# A nanobody against a bacterial GmrSD domain protein

The starting design is a nanobody (VHH) of 115 residues: QLQLVESGGGLVQAGGSMRLSCAASRNIEFYTMGWHRQAPGKQRELVAKISSFFIYYADSVKGRFTISRDNTKNTVYLQMNSLKVEDTAVYYCAAAPSEDTFAYWGQGTQVTVSS

Its target is a bacterial protein containing a GmrSD restriction endonuclease C-terminal domain: MKNTRTAHGSLAAVAALLLGASLTGCDPVANALEGISPVPGGAADVPASGQGADRALRQLDDLPVKGRAPKTGYSRQEFGPAWSDTDHNGCDTRNDILARDLANETFKPGTNNCVVASGTLADRYTGTTIRFVRGEGTSSQVQIDHIVPLSDAWQKGAQQLTADQRKELANDPLNLMAADGPTNSAKGDKDAATWLPPNKPFRCEYVSRQVEVKAKYRLWVTKAEHDAIAGILAGCG

This is the structural model for those sequences.
């Protein structure tokens, strides 16, 4: 059940209950399926194992498949100021994501725990550990990545959004991740057909998050991008 | 720093069920959350983990254990059914800002399965 994203052909999520009738978890059939179905515990719960890939594939199937719109008119400023305080917690988005994604972080004194001074990143793109230390020569070793790059989004529906919606997309924690600076620079504005994380175990999460972001903001995929994402998801458990 | 507090452990007979809870001190929506266990004299092992999109179970617990979470309550659960004596361990809740590097740990809760 997606609210406004399913303008055409979106089927009610009720179909997910048809074959999985064992979501109740007490049926002998559920035992035969190894009882892998999740306990329905909360409103924001992640689906059961295997259902994550199925959910992502369903979301992917609902995205429009179109060619790229022109890049003309793109600028970073079309997505609002860099690192706004969109959740009004007194901290900008960059520092919010650093605080979320780093372990053992420290904060600059006198900044009300907003400015992250140091920490350790288990980098998802490379699978390696990176020490973050704020400083002129060191801060760029960890960058905040837009998982769906803003230039790519612009070419795939974001130019049709309002300025406020583009600002939301650029600051949405769903579309943001701390990452190895050099690897993030190599990614650039590429989509899943032209770049995937070198850390292969992360690829399932990577493409699933791209699909979720695209569904949320009514973005589309190219055919090559669609096929690349589907190919990765086919191997996700 | 993110703090995790487990509850729900105790003594249970083999074949029984038990539900563990892990309360987090902040939003866990974008963390990978996990349950690990350590039996006496053994190394700590991953039992189950849940990311934003995917769930993993160790082979020894598949079909018997279910991990879930409620992001509105910042809580992770482990439902343990058909418990066996070999499930006896201290169970730890853990959180990772990234998928496989658990940086935050609870103090643990004892689960004892009697025959």
């Amino acid at each position: 059940m997606k609210n406004t994203r399913t303008a055409h052909g979106s089927l009610a999520a009720v179909a997910a209950l048809l074959l999985g009738a064992s979501l109740t978890g007490c049926d002998p059939v559920a035992n035969a399926l190894e009882g892998i179905s999740p306990v329905p515990g909360g409103a924001a719960d992640v689906p059961a194992s295997g259902q994550g890939a199925d959910r992502a594939l369903r979301q992917l199937d609902d995205l429009p498949v179109k060619g790229r719109a022109p890049k003309t008119g793109y600028s970073r400023q079309e997505f609002g100021p860099a690192w706004s305080d969109t959740d009004h917690n007194g901290c900008d988005t960059r520092n919010d994501i650093l605080a979320r994604d780093l372990a053992n972080e420290t904060f600059k004194p006198g900044t009300n725990n907003c400015v992250v001074a140091s920490g350790t990143l288990a980098d998802r793109y490379t699978g390696t550990t990176i020490r973050f230390v704020r400083g002129e020569g060191t801060s760029s070793q960890v960058q905040i990545d837009h998982i769906v790059p803003l230039s790519d989004a612009w070419q795939k529906g974001a130019q049709q959004l309002t300025a406020d919606q583009r600002k939301e997309l650029a600051n949405d924690p769903l579309n943001l991740m701390a990452a190895d600076g050099p690897t993030n620079s190599a990614k650039g504005d590429k989509d899943a057909a032209t770049w995937l994380p070198p850390n292969k175990p992360f690829r399932c999460e990577y493409v699933s998050r791209q699909v979720e972001v695209k569904a949320k903001y009514r973005l589309w995929v190219t055919k090559a991008e669609h096929d690349a994402i589907a190919g990765i998801l086919a191997g996700c458990g | 720093q993110l703090q995790l507090v487990e509850s729900g452990g105790g003594l249970v007979q083999a074949g029984g069920s038990m539900r563990l809870s892990c309360a987090a001190s902040r939003n866990i929506e974008f963390y990978t959350m996990g349950w690990h266990r350590q039996a006496p004299g053994k190394q700590r092992e991953l039992v189950a983990k849940i990311s934003s999109f995917f769930i993993y179970y160790a082979d020894s617990v598949k079909g018997r254990f279910t991990i879930s979470r409620d992001n509105t309550k910042n809580t992770v659960y482990l439902q343990m059914n058909s418990l066996k004596v070999e499930d006896t361990a201290v169970y730890y809740c853990a959180a990772a800002p990234s998928e496989d590097t658990f940086a935050y740990w609870g103090q643990g809760t004892q689960v004892t399965v009697s025959s």

Every structure and binding outcome here is computed rather than measured. Numbering runs sequentially along each chain.

The binder's CDR1 rests Phe30 against target Arg100, Pro173 and Leu174. CDR2 lays Phe53 and Phe54 along the target helix bearing Glu205, while CDR3 meets the target's Asp101 to Glu105 stretch and its strand at Ala122. Each candidate is made from, and compared with, the baseline, the best design so far.

## CDR3 and CDR1

Problem: What does D100G, which removes an acidic side chain from CDR3, do?

Solution: Predicted affinity is lower. Binder Asp100 has no stable target contact, yet the mutant cannot be placed reliably. The contacts do not explain this.

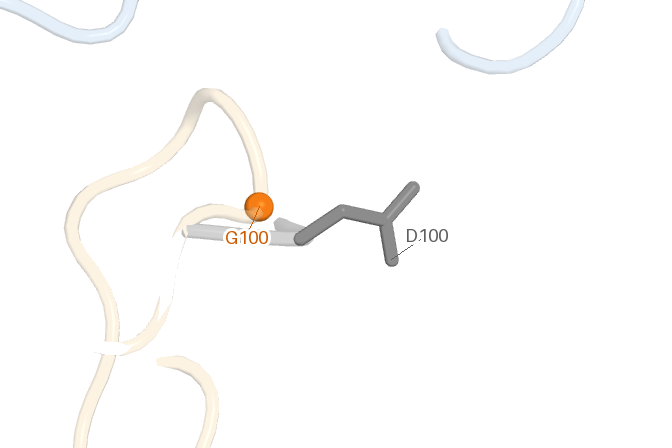
D100G on the earlier pose, with no target residue near enough to draw; close-ups show old side chains gray, new ones orange and target residues blue. These views use one predicted model apiece and draw its polar contacts as dashes; the text goes by what most predictions agree on, which may be fewer bonds.

Problem: How does A103I, a bulkier hydrophobic residue in CDR3, fare?

Solution: The calculation disfavors it. Binder Ala103 only grazes the target's own Ala103, and isoleucine leaves the pose uncertain, perhaps for lack of room.

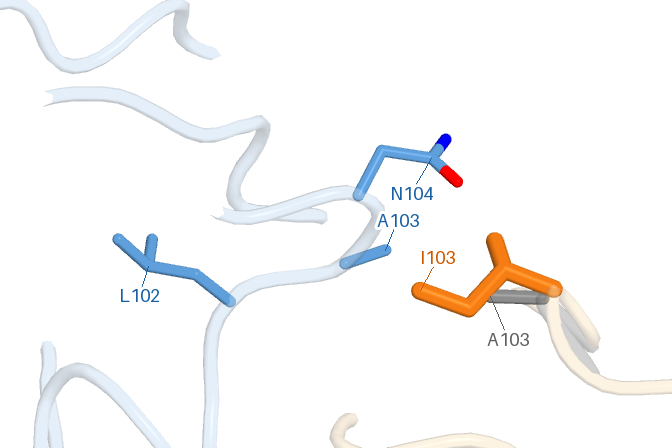
A103I on the earlier pose, with target Leu102, Ala103 and Asn104.

Problem: What follows when F30Y adds a hydroxyl in CDR1?

Solution: Predicted affinity drops. The packing against target Arg100, Pro173 and Leu174 gives way to an unreliable pose. The hydroxyl may be hard to bury there.

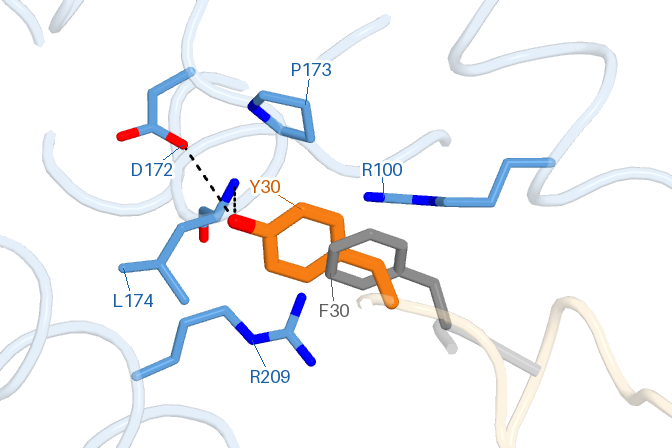
F30Y among target Arg100, Pro173, Leu174 and Arg209.

## The helix face and the CDR3 edge

Problem: What if S52L replaces a small polar CDR2 residue with leucine?

Solution: Predicted affinity is far higher, and this candidate becomes the baseline. Serine only brushes target Glu205 and Arg209, whereas leucine packs against Arg209, plausibly along the nonpolar part of that side chain. The pose shifts, and binder Ser51 loses its hydrogen bond to target Glu205.

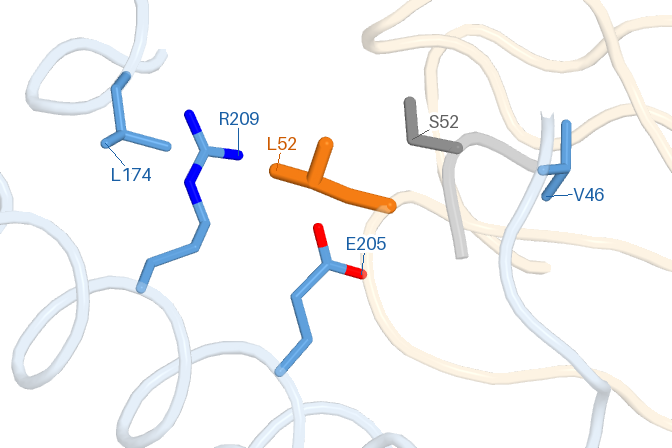
S52L with target Val46, Leu174, Glu205 and Arg209.

Problem: With Leu52 in the binder, what does D100G do?

Solution: Predicted affinity is essentially unchanged, so the mutation is not kept. Glycine skims target Ala44 in a shifted pose, while binder Phe54 and Thr101 lose target Cys236 and Ala122, respectively. This mutation's effect evidently depends on its background.

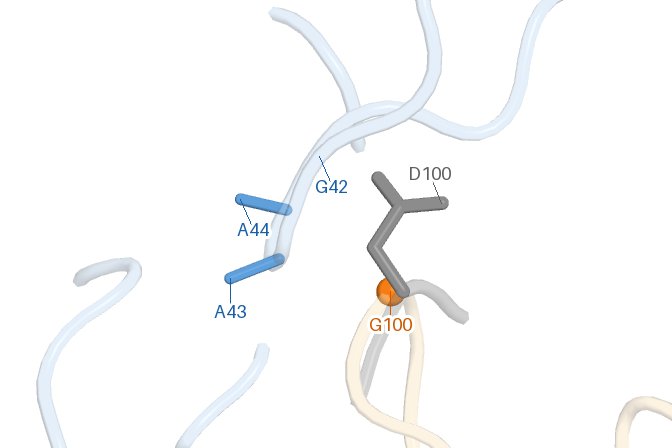
D100G on the new pose, near target Gly42, Ala43 and Ala44.

## Along CDR1

Problem: How does R26Q, which removes a positive charge, compare?

Solution: It is disfavored by the calculation. Binder Arg26 forms a salt bridge with target Glu105, whereas glutamine finds no lasting partner and the pose moves. The charge pair probably contributes.

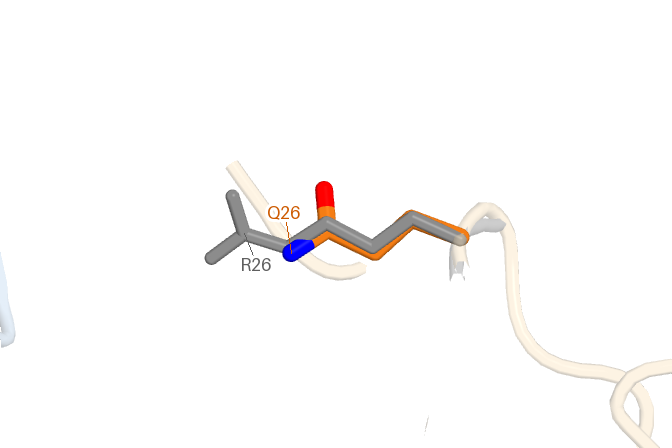
R26Q on the new pose, with no target residue close enough to show.

Problem: What happens when F30I exchanges a ring for a branched chain?

Solution: Predicted affinity falls sharply. Phenylalanine covers target Arg100, Pro173 and Leu174, but isoleucine yields no dependable pose. Hydrophobicity alone seems insufficient.

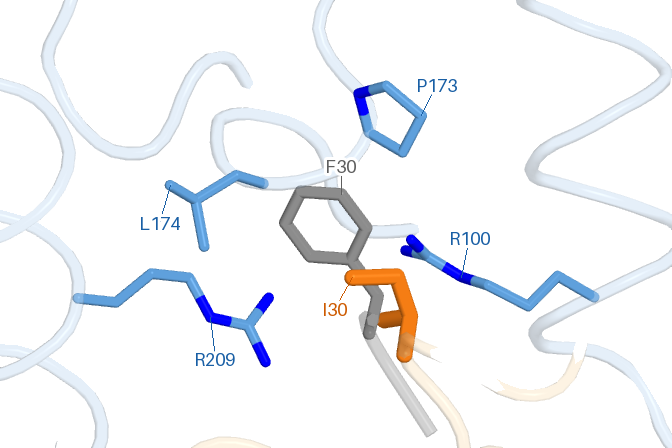
F30I beside target Arg100, Pro173, Leu174 and Arg209.

Problem: And F30L, which branches farther from the backbone?

Solution: The calculation strongly disfavors it. The same packing again gives way to an uncertain placement, suggesting that the flat ring matters more than where a chain branches.

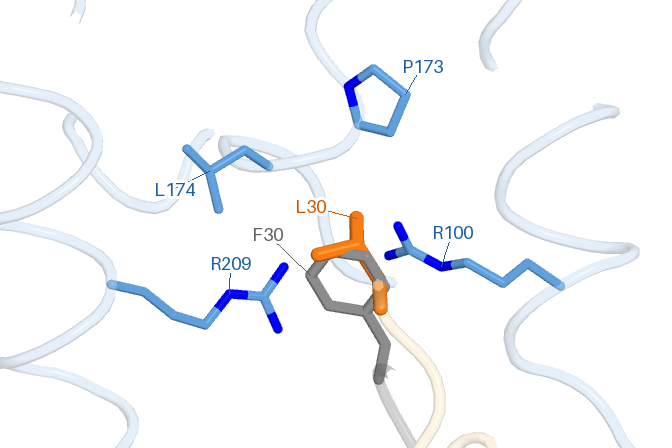
F30L facing target Arg100, Pro173, Leu174 and Arg209.

## The target's strand, helices and loop

Problem: What does S98E, a longer and acidic residue in CDR3, bring?

Solution: It brings much lower predicted affinity. Binder Ser98 hydrogen-bonds to the backbone of target Ala122 and nestles against Ala122 and Arg124. Glutamate gives no trustworthy pose, possibly because it is too long and cannot donate that bond.

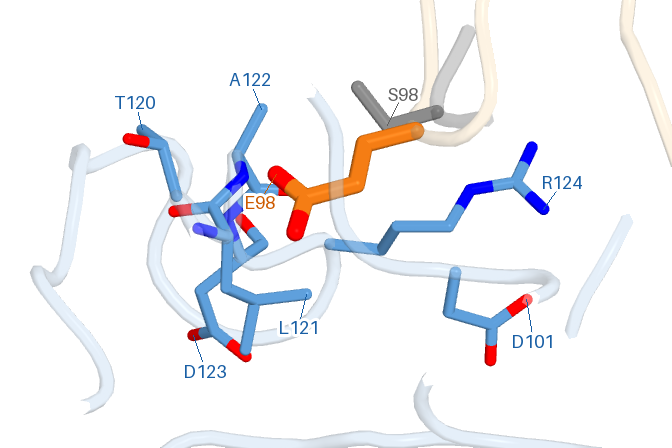
S98E on the earlier pose, with target Asp101 and Thr120 through Arg124.

Problem: How does the binder respond to F54D in CDR2?

Solution: Predicted affinity is far lower. The ring lies against target Gly52, Ala53, Cys204, Glu205 and Cys236, while aspartate merely grazes target Gly50. The shifted binder gains some contacts elsewhere and loses others. A short acid probably suits this largely nonpolar patch poorly.

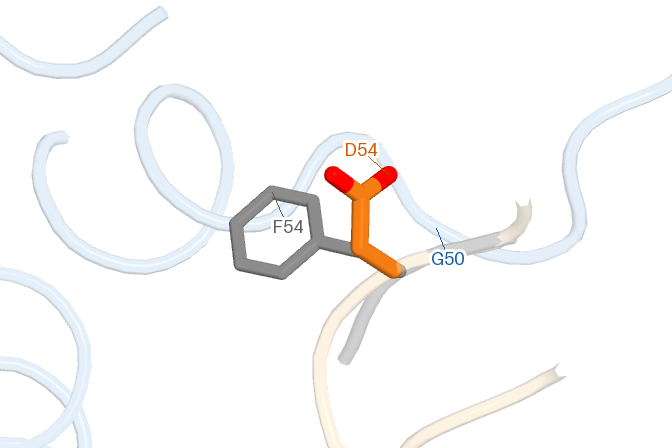
F54D on the new pose, near target Gly50.

Problem: Next door, what does F53M do?

Solution: The calculation disfavors it. Methionine keeps the ring's contacts with target Ser208, Arg209 and Glu212 but loses Glu205. As the pose adjusts, binder Phe54 also leaves target Cys236. A rigid ring may cover this helix better.

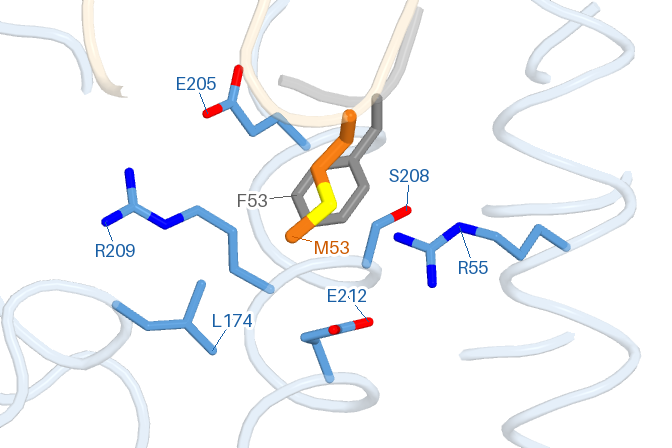
F53M against target Glu205, Ser208, Arg209 and Glu212.

Problem: What comes of Y104G, at the end of CDR3?

Solution: Predicted affinity is lower. Glycine cannot replace tyrosine's hydrogen bond to target Glu105, and in the shifted pose binder Thr101 leaves target Ala122. Either loss could contribute.

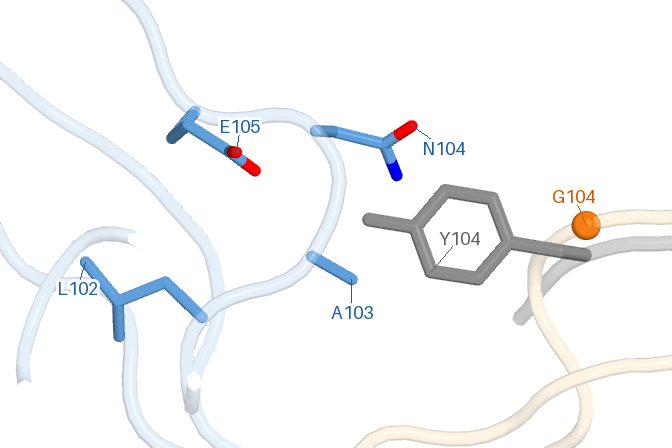
Y104G beside target Leu102 through Glu105.

## Around the target's Arg100 and Arg124

Problem: What happens when P97K puts lysine into CDR3?

Solution: Predicted affinity rises, making this the baseline. Proline rests against target Asp101 and Ala103. Lysine lies against target Asp101 and Leu102 and hydrogen-bonds to the backbone of Arg100 and Leu102, whose carbonyls plausibly welcome a donor. As the pose shifts, binder Phe30 gains target Arg209, and binder Glu99 gains target Pro201 and Phe202. Binder Gln1 loses a hydrogen bond, and binder Ser98 its packing.

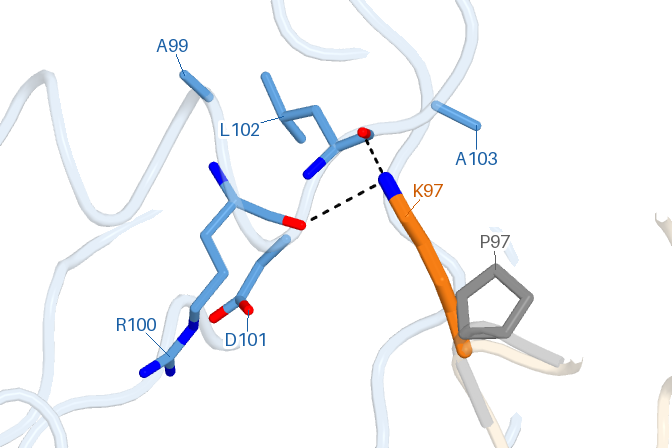
P97K on the new pose, with target Ala99 through Ala103.

Problem: How does the nearby mutation E99G fare?

Solution: It is favored by the calculation and joins the baseline. Glutamate forms a salt bridge with target Arg124 and touches Pro201 and Phe202, but sits near the target's like-charged Glu205. Glycine only brushes target Ala122 and Arg124. The binder resettles, its Tyr31 gaining packing and a backbone hydrogen bond at target Arg100, while its Lys97 switches a bond from target Arg100 to Ala99. Relief of repulsion or crowding may outweigh the lost bridge.

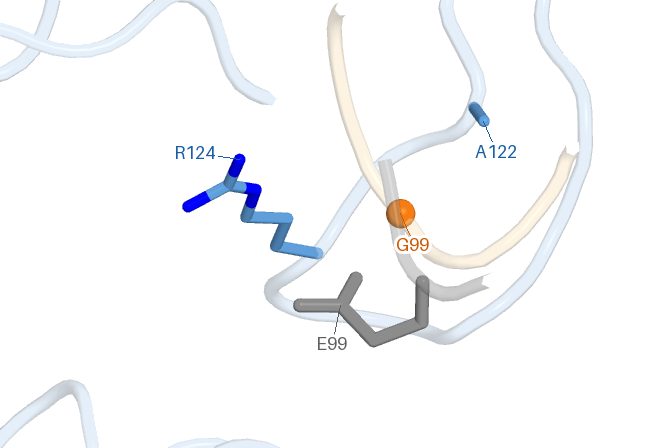
E99G on the new pose, near target Ala122 and Arg124.

Problem: What does G99L, adding uncharged bulk there, do?

Solution: Predicted affinity is much lower. Leucine reaches target Phe202 in place of glycine's light contacts, and the binder adopts a different pose. Since glycine outranks both glutamate and leucine, small size or flexibility probably matters.

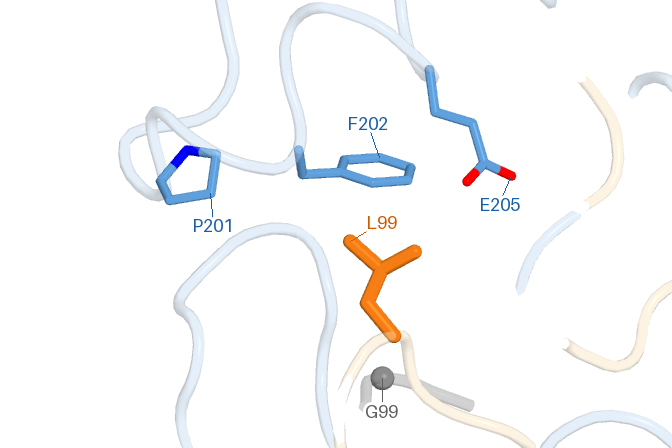
G99L on the new pose, with target Pro201, Phe202 and Glu205.

Problem: What is the effect of F30N, a polar amide in CDR1?

Solution: The calculation heavily disfavors it. The ring now contacts target Arg100, Pro173, Leu174 and Arg209, while asparagine produces no convincing pose. It is likely too small and polar to substitute.

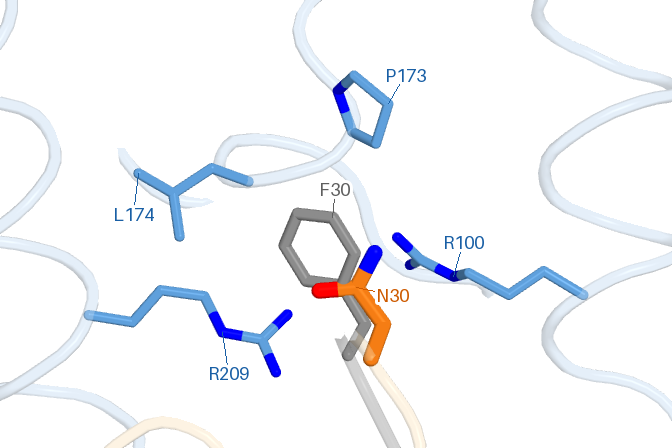
F30N among target Arg100, Pro173, Leu174 and Arg209.

## The whole interface

The best design carries S52L, P97K and E99G, with far higher predicted affinity than the start and a confidently modelled interface: QLQLVESGGGLVQAGGSMRLSCAASRNIEFYTMGWHRQAPGKQRELVAKISLFFIYYADSVKGRFTISRDNTKNTVYLQMNSLKVEDTAVYYCAAAKSGDTFAYWGQGTQVTVSS

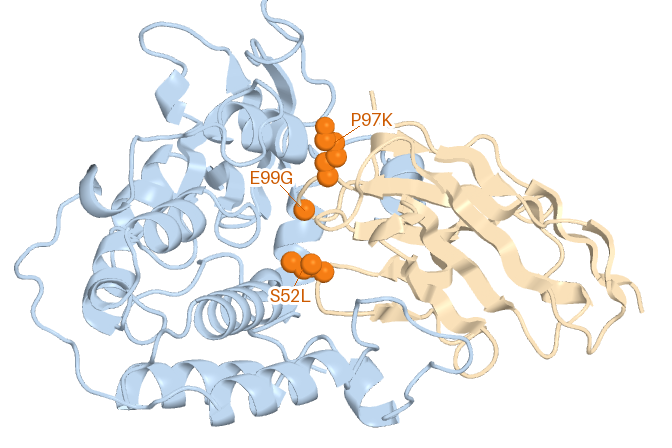
The final complex, with the target pale blue, the binder pale orange and side chains that differ from the start as orange spheres.

The predictions favor a binder with phenylalanine at 30 against the target's Pro173 and Leu174, and phenylalanines at 53 and 54 along its Glu205 helix. Leucine at binder position 52 adds packing against target Arg209.

Around these, the predictions favor well-placed polar groups: binder Lys97 and Ser98 bonding to the target backbone, and binder Arg26 and Tyr104 retained near the target's Glu105 loop. Binder position 99 does best as glycine.

The calculations argue against replacing the binder's Phe30, even with tyrosine, against acids at its positions 54, 98 and 99, and against bulky aliphatic side chains at 99 and 103.